Target, small ribosomal subunit protein bS20 from Bacteria division WOR-3 (possibly one domain of it): MLAKKSISSLKRERQNKRRRVRNRSRRAALKTALKRFQTVKSKAEAEKLLDDVQSTIDRSARHNIIHRNTARRLKSRIAREVAQLH

Starting nanobody: DVQLVESGGGLVQAGGSLRLSCAASGFTVEYNDMYWGRQAPGKGREWVSGISRGGGSTAYASSVKGRFTISRDNAKNTLYLQMNNLKPEDTALYYCVKFDLALMIDPEDEADAGYWGQGTQVTVSS

Here is the predicted structure of the unmutated complex.
Amino acid sequence: MLAKKSISSLKRERQNKRRRVRNRSRRAALKTALKRFQTVKSKAEAEKLLDDVQSTIDRSARHNIIHRNTARRLKSRIAREVAQLH
Amino acid sequence: DVQLVESGGGLVQAGGSLRLSCAASGFTVEYNDMYWGRQAPGKGREWVSGISRGGGSTAYASSVKGRFTISRDNAKNTLYLQMNNLKPEDTALYYCVKFDLALMIDPEDEADAGYWGQGTQVTVSS
Repeated sequence: MLAKKSISSLKRERQNKRRRVRNRSRRAALKTALKRFQTVKSKAEAEKLLDDVQSTIDRSARHNIIHRNTARRLKSRIAREVAQLH
Repeated sequence: DVQLVESGGGLVQAGGSLRLSCAASGFTVEYNDMYWGRQAPGKGREWVSGISRGGGSTAYASSVKGRFTISRDNAKNTLYLQMNNLKPEDTALYYCVKFDLALMIDPEDEADAGYWGQGTQVTVSS
């Protein structure tokens, strides 16, 4: 016996697919921002990227791409790395 | 591909010294935060010492401070750990680690917070 898909079920499937694509893109953007931040070797360069990487981390937490505890740890680590650069 | 190959471990008497090396490929040691970790038998992994990218600020676990020195040779793309005044409690498998912030995103990949080598065994006898 085959279950017939409803209009609301098909709508949910489209919404889920769009959400998954968007979340993968947001996760990739976060990874890119973090990797970019890690390629700089001077404090001045790191400070130029700091606002953008922190905003990306906060946005990722707001969209549930990462847990807020993860976001807190990332921001703490980034602040420490900037403090250690010259 | 990132590769980390540790060497320089061995059996040494208490009070002795060893110098560990970590030959890195697939990335530039100078431009990455690097650290040494260790795992004693039946224990969890322990952070030992780190060196920051660029200017090379160093940090040490309290248990090794004053006895161990982390350094790097950027021309050889190699990380070092000079271990002096070794104690039996220093016995462990020592790992070279390339830290990567992106691995913190996925807790399953982040169990170790970096790329780890195979390790080199240090055994300190009394």

The site is mostly helical and rich in positive charge. Target Leu30, Leu34, Leu74 and Ile78 offer hydrophobic surface among Lys31, Lys35, Arg73 and Arg77, while Gln38, Lys41 and Glu81 supply further polar groups. The binder meets it with all three CDR loops. Numbering runs sequentially along each chain, not by an antibody scheme.

All structures and binding effects here are computed, not measured, and may be mistaken. Each step is compared with the parent sequence, the best design up to that point.

Does Phe99→Glu affect how the binder binds the target?

Prediction: It doesn't appear to. In CDR3, Phe99 rests against target Arg77. Glutamate forms a salt bridge there instead, but sits near the like charge of target Glu81, and binder Asp33 loses its own bridge to Arg77. Gains and losses seem to cancel, and Phe99 stays.

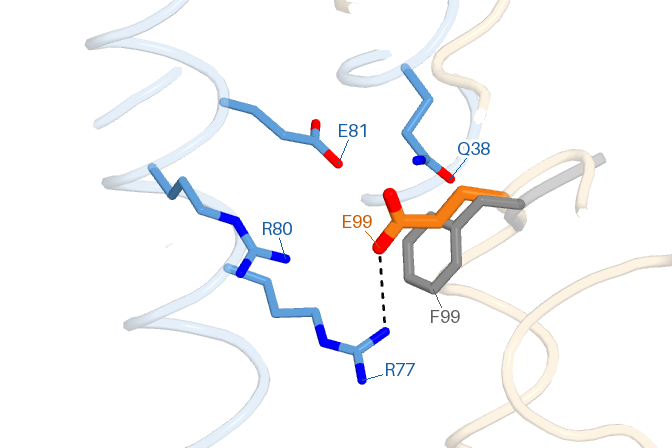
Phe99→Glu beside target Gln38, Arg77, Arg80 and Glu81, with the old side chain gray, the new one orange and target residues blue. Each close-up shows one of several predicted models, with close polar atoms joined by dashes; the text counts only contacts that most of the models share.

Is Arg53→Asn an improvement on the parent sequence?

Prediction: No, roughly equal. Arg53 in CDR2 hydrogen-bonds to the target backbone at Phe37, Gln38 and Val40 and pairs with Glu81. With asparagine the binder shifts and bonds to target Arg80 and Gln84, which may compensate. Arg53 is retained.

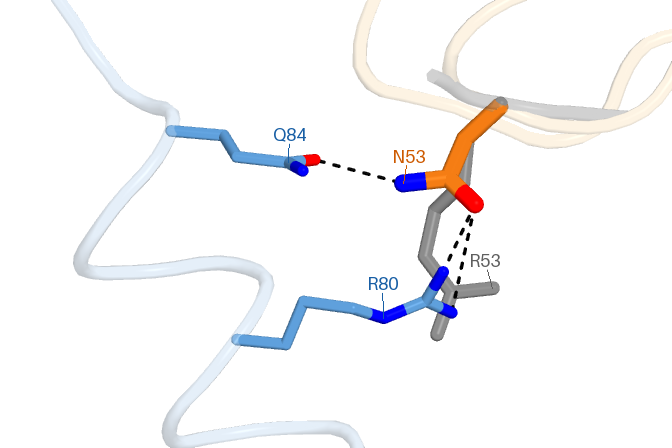
Arg53→Asn near target Arg80 and Gln84, with the old binder overlaid on the new pose.

Does the Tyr31→Trp variant bind better or worse than the parent sequence?

Prediction: Better. This CDR1 residue gives up its hydrogen bond to target Lys41 but still lies against it. The broader ring may cover the lysine's long side chain more effectively. Trp31 is carried forward.

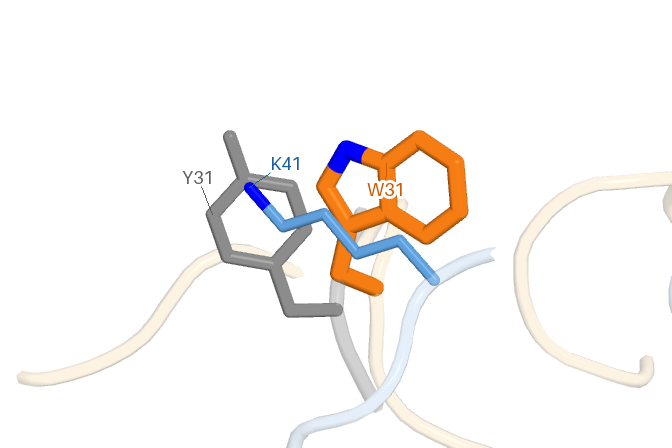
Tyr31→Trp beside target Lys41.

After Phe99→Tyr, how well does this binder bind?

Prediction: Probably less well than before. The ring still meets target Arg77, but the added hydroxyl finds no partner, and binder Met104 loses contact with that arginine. The hydroxyl may disturb a close fit.

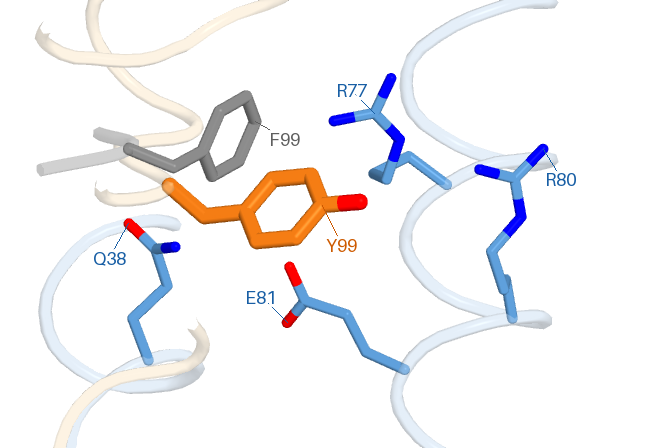
Phe99→Tyr among target Gln38, Arg77, Arg80 and Glu81.

Does Phe99→Gln change binding?

Prediction: It seems to, and binding weakens sharply. Contact with target Arg77 disappears, leaving a backbone hydrogen bond to target Gln38. Glutamine has neither a ring to lay against arginine nor glutamate's charge to attract it, which could explain the loss.

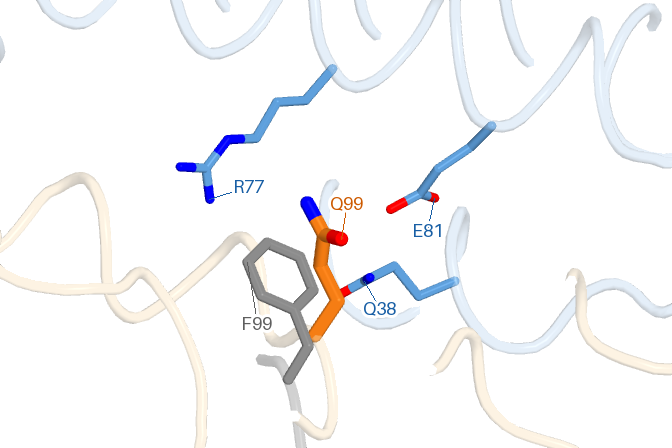
Phe99→Gln with target Gln38, Arg77 and Glu81.

Does Ser57→Leu improve on the parent sequence?

Prediction: No, it is a large step backward. Ser57 in CDR2 hydrogen-bonds to target Gln84 and His86 in the starting design, but has no lasting contact in the current parent. The leucine variant cannot be placed reliably on the target, and the contacts do not show why.

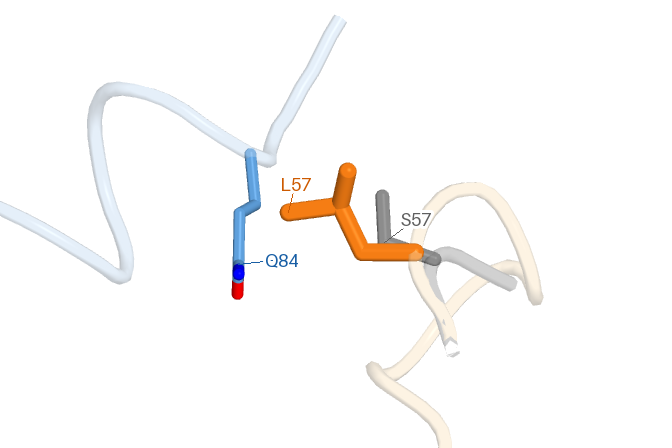
Ser57→Leu near target Gln84, with the variant overlaid on the earlier design's pose.

Is binding better or worse with Ser52→Arg?

Prediction: Much worse. Ser52 in CDR2 only grazes target Gln84. Arginine finds no stable partner, and binder Ala102 loses contact with target Lys35. A long, positive side chain may be unwelcome near such a basic surface.

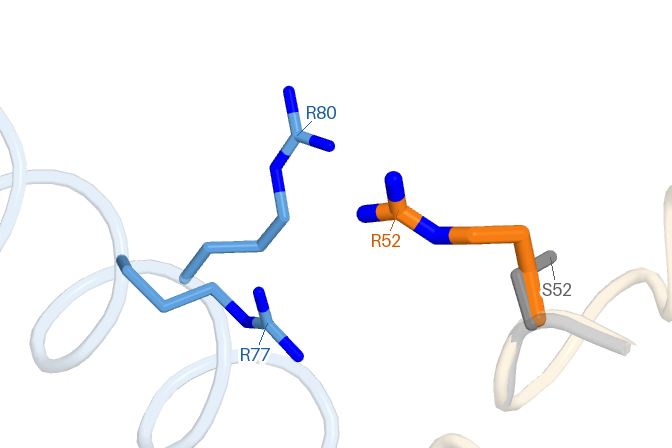
Ser52→Arg with target Arg77 and Arg80, the old binder superimposed on the new pose.

How well does the binder bind after Asp106→Tyr?

Prediction: Probably better than before. Asp106 in CDR3 merely brushes target Arg27, whereas tyrosine hydrogen-bonds to target Lys31. Reaching a partner seems to outweigh the lost negative charge, even though binder Ala102 loses contact with Lys31 and binder Ile105 loses a backbone bond to Arg27. Tyr106 joins the parent sequence.

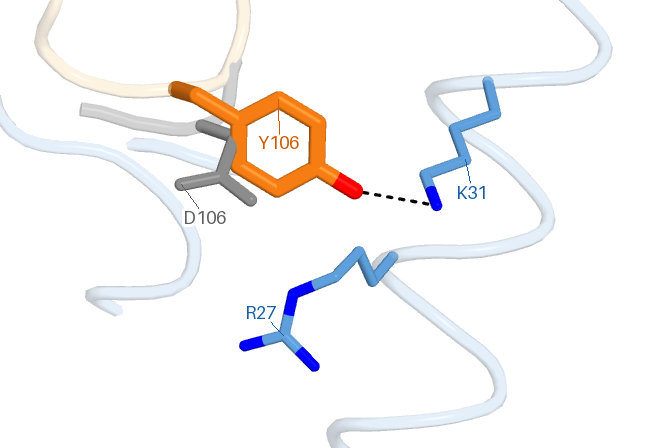
Asp106→Tyr beside target Arg27 and Lys31.

Does Gly55→Asp have an effect on binding?

Prediction: It seems to, with binding much weaker. Gly55 in CDR2 has only a glancing contact with target His86, and aspartate makes no lasting one. The contacts explain little, though the loop may need a backbone shape that glycine adopts more easily.

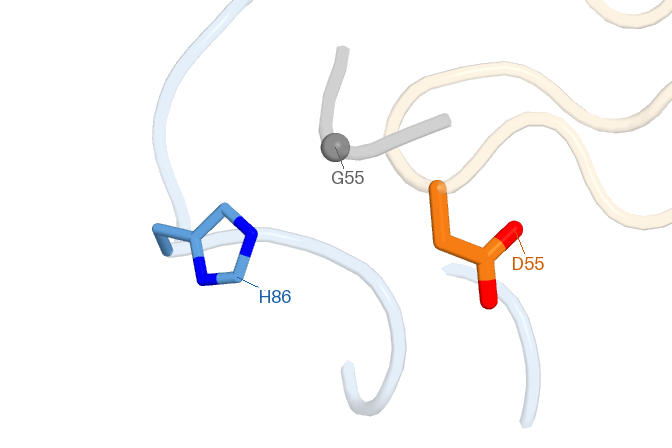
Gly55→Asp near target His86.

Is Leu101→Phe an advance on the parent sequence?

Prediction: No, a major setback. Leu101 in CDR3 nestles among target Leu34, Gln38, Leu74, Arg77 and Ile78, with its backbone bonded to Gln38. With phenylalanine, no dependable binding arrangement emerges. The pocket probably suits a branched side chain and lacks room for a rigid ring.

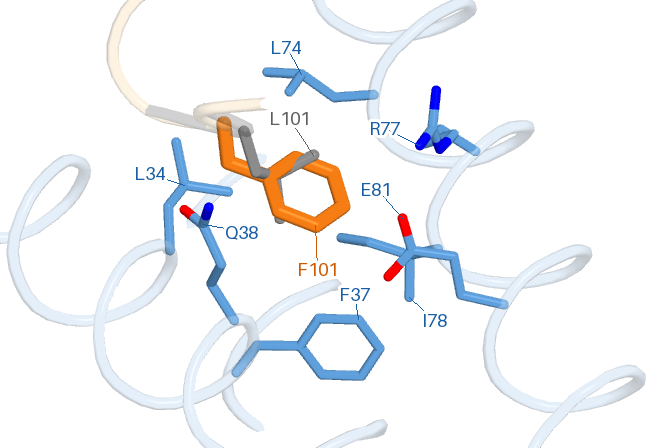
Leu101→Phe among target Leu34, Phe37, Gln38, Leu74, Arg77, Ile78 and Glu81.

Does the Ala102→Pro variant bind better or worse?

Prediction: Far worse. Ala102 in CDR3 sits against target Lys35, and the proline variant has no convincing placement. Proline removes a backbone NH and restricts the chain, so it may distort the loop right beside binder Leu101.

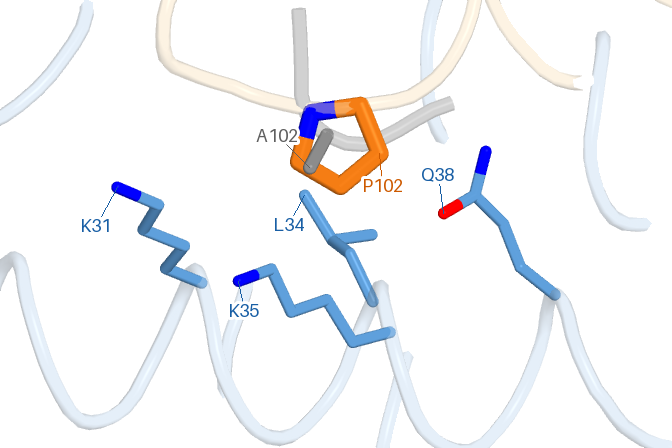
Ala102→Pro with target Lys31, Leu34, Lys35 and Gln38.

After Phe99→Leu, how does the binder fare?

Prediction: It probably binds much less well. Leucine loses target Arg77, making a backbone bond to target Gln38 as the binder shifts. Binder Asp33 and Met104 also let go of Arg77, and binder Leu101 leaves target Ile78. Hydrophobicity alone apparently cannot replace the flat ring.

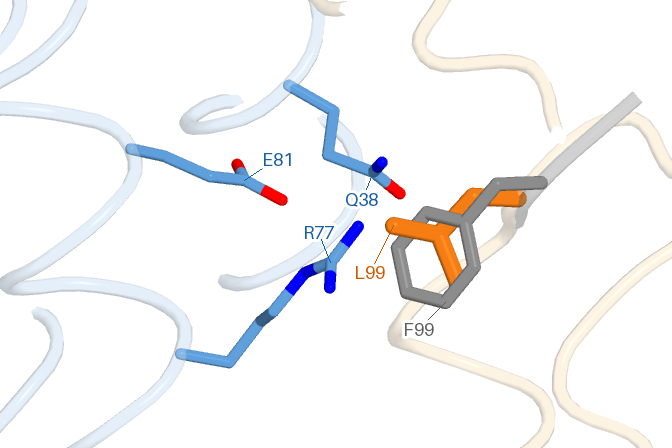
Phe99→Leu beside target Gln38, Arg77 and Glu81.

Does Trp31→Tyr alter binding?

Prediction: It seems to, and binding weakens. This restores the original residue, now alongside Tyr106. Tyrosine still touches target Lys41, but binder Arg53 loses its bond to the backbone of target Val40. The larger ring is again preferred, perhaps partly because it steadies neighboring contacts.

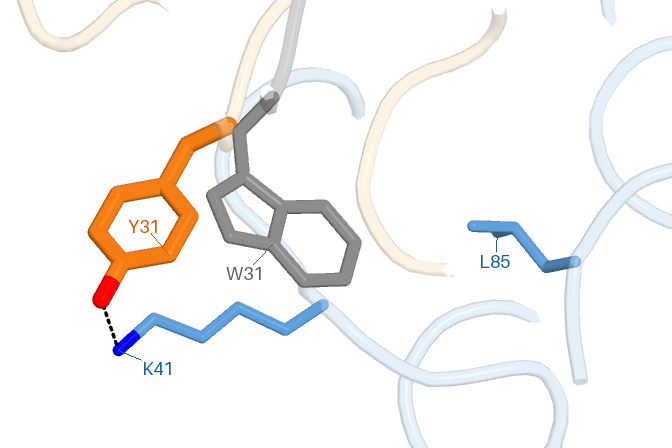
Trp31→Tyr near target Lys41 and Leu85.

Would Ala102→Tyr be an improvement on the parent sequence?

Prediction: No, it falls far behind. Alanine's small methyl group fits against target Lys35, while tyrosine leaves the binder's placement uncertain. Taken with the proline result, this suggests a tight spot that tolerates neither bulk nor a constrained backbone.

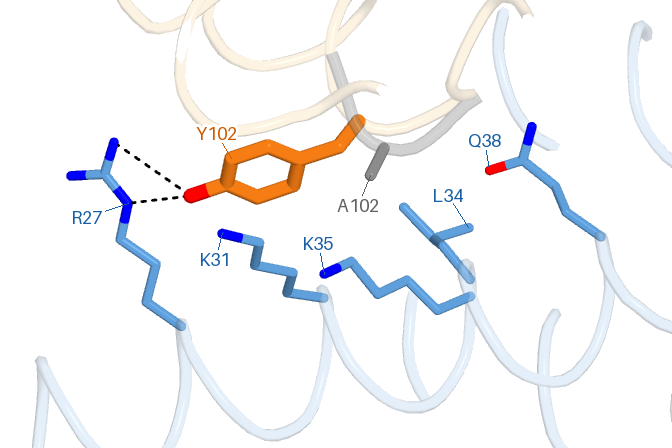
Ala102→Tyr among target Arg27, Lys31, Leu34, Lys35 and Gln38.

With Pro107→Val, does binding get better or worse?

Prediction: Better. Pro107 in CDR3 has no lasting target contact, but valine's backbone hydrogen-bonds to target Arg73. Binder Ile105 also trades target Lys31 for Leu34. The benefit probably comes from freeing the loop to settle differently, more than from the valine side chain. Val107 is carried forward.

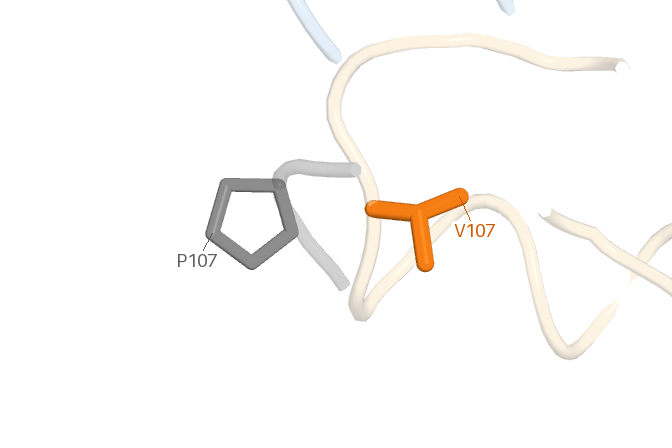
Pro107→Val, with no target residue near enough to be drawn.

How well does the binder bind following Ile105→Trp?

Prediction: Probably far less well. Ile105 in CDR3 lies on target Leu30 and Leu34. Tryptophan spreads across target Arg27, Leu30, Lys31, Ile65 and Ile66 but abandons Leu34, and binder Ala102 loses target Lys35. The ring touches more surface, yet may lever the loop out of its seat.

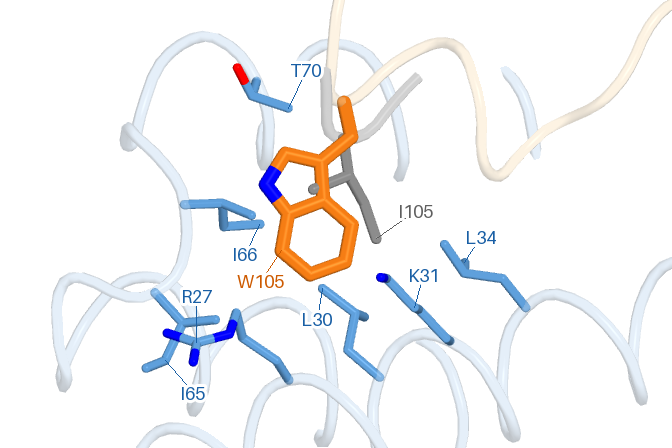
Ile105→Trp among target Arg27, Leu30, Lys31, Leu34, Ile65, Ile66 and Thr70.

Does Arg53→Trp make a difference to binding?

Prediction: It seems to, and binding drops steeply. Tryptophan leans on target Leu85 but forfeits arginine's hydrogen bonds to the target backbone and its salt bridge to Glu81. Since asparagine held level with different hydrogen bonds, this position appears to need polar partners.

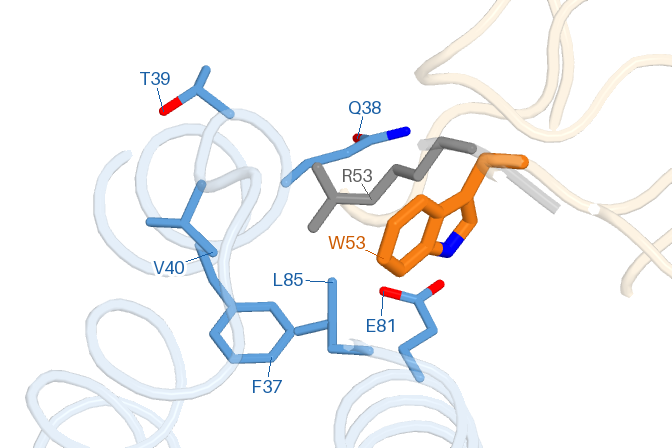
Arg53→Trp with target Phe37, Gln38, Thr39, Val40, Glu81 and Leu85.

The best design overall carries Tyr31→Trp + Asp106→Tyr + Pro107→Val. It is predicted to bind far better than the starting nanobody, with a confidently modelled interface.

Final sequence: DVQLVESGGGLVQAGGSLRLSCAASGFTVEWNDMYWGRQAPGKGREWVSGISRGGGSTAYASSVKGRFTISRDNAKNTLYLQMNNLKPEDTALYYCVKFDLALMIYVEDEADAGYWGQGTQVTVSS

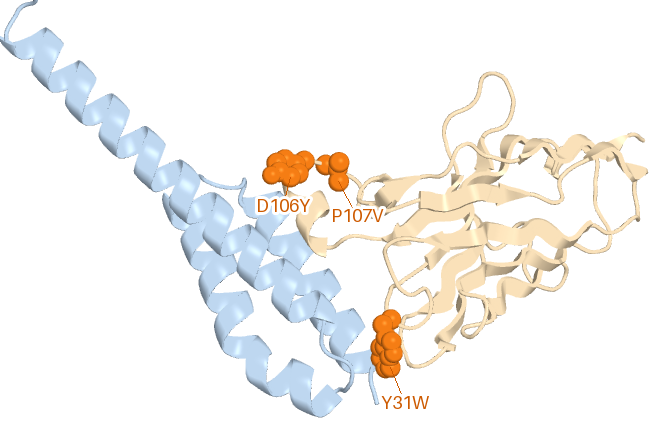
The whole final complex, with the target pale blue, the binder pale orange and the side chains that differ from the start shown as orange spheres.

The predictions favor a closely fitted hydrophobic core in CDR3. Binder Leu101 fills the pocket around target Leu34, Leu74 and Ile78, small Ala102 meets target Lys35, Met104 lies along target Arg73, Leu74 and Arg77, and Ile105 covers target Leu30 and Leu34. Phenylalanine at binder position 99 suits target Arg77, with glutamate the only replacement tried that keeps pace.

Around this core, they favor a broad ring at binder position 31 against target Lys41 and a hydrogen-bonding side chain at 53, where arginine grips the target backbone and Glu81. Tyrosine at binder position 106 helps, although its bond to target Lys31 is not among the final model's main contacts. Valine is preferred to proline at 107, where the backbone, like that of binder Glu108, bonds to target Arg73. Acidic side chains complement the basic surface, with binder Asp33 pairing with target Arg77 and binder Glu110 with Arg77 and Arg80.

The predictions argue against large rings at binder positions 53, 101, 102 and 105, proline at 102, and tyrosine, glutamine or leucine at 99. They also favor keeping the small CDR2 residues Ser52, Gly55 and Ser57, where each larger replacement tried is costly even though the originals make little contact with the target.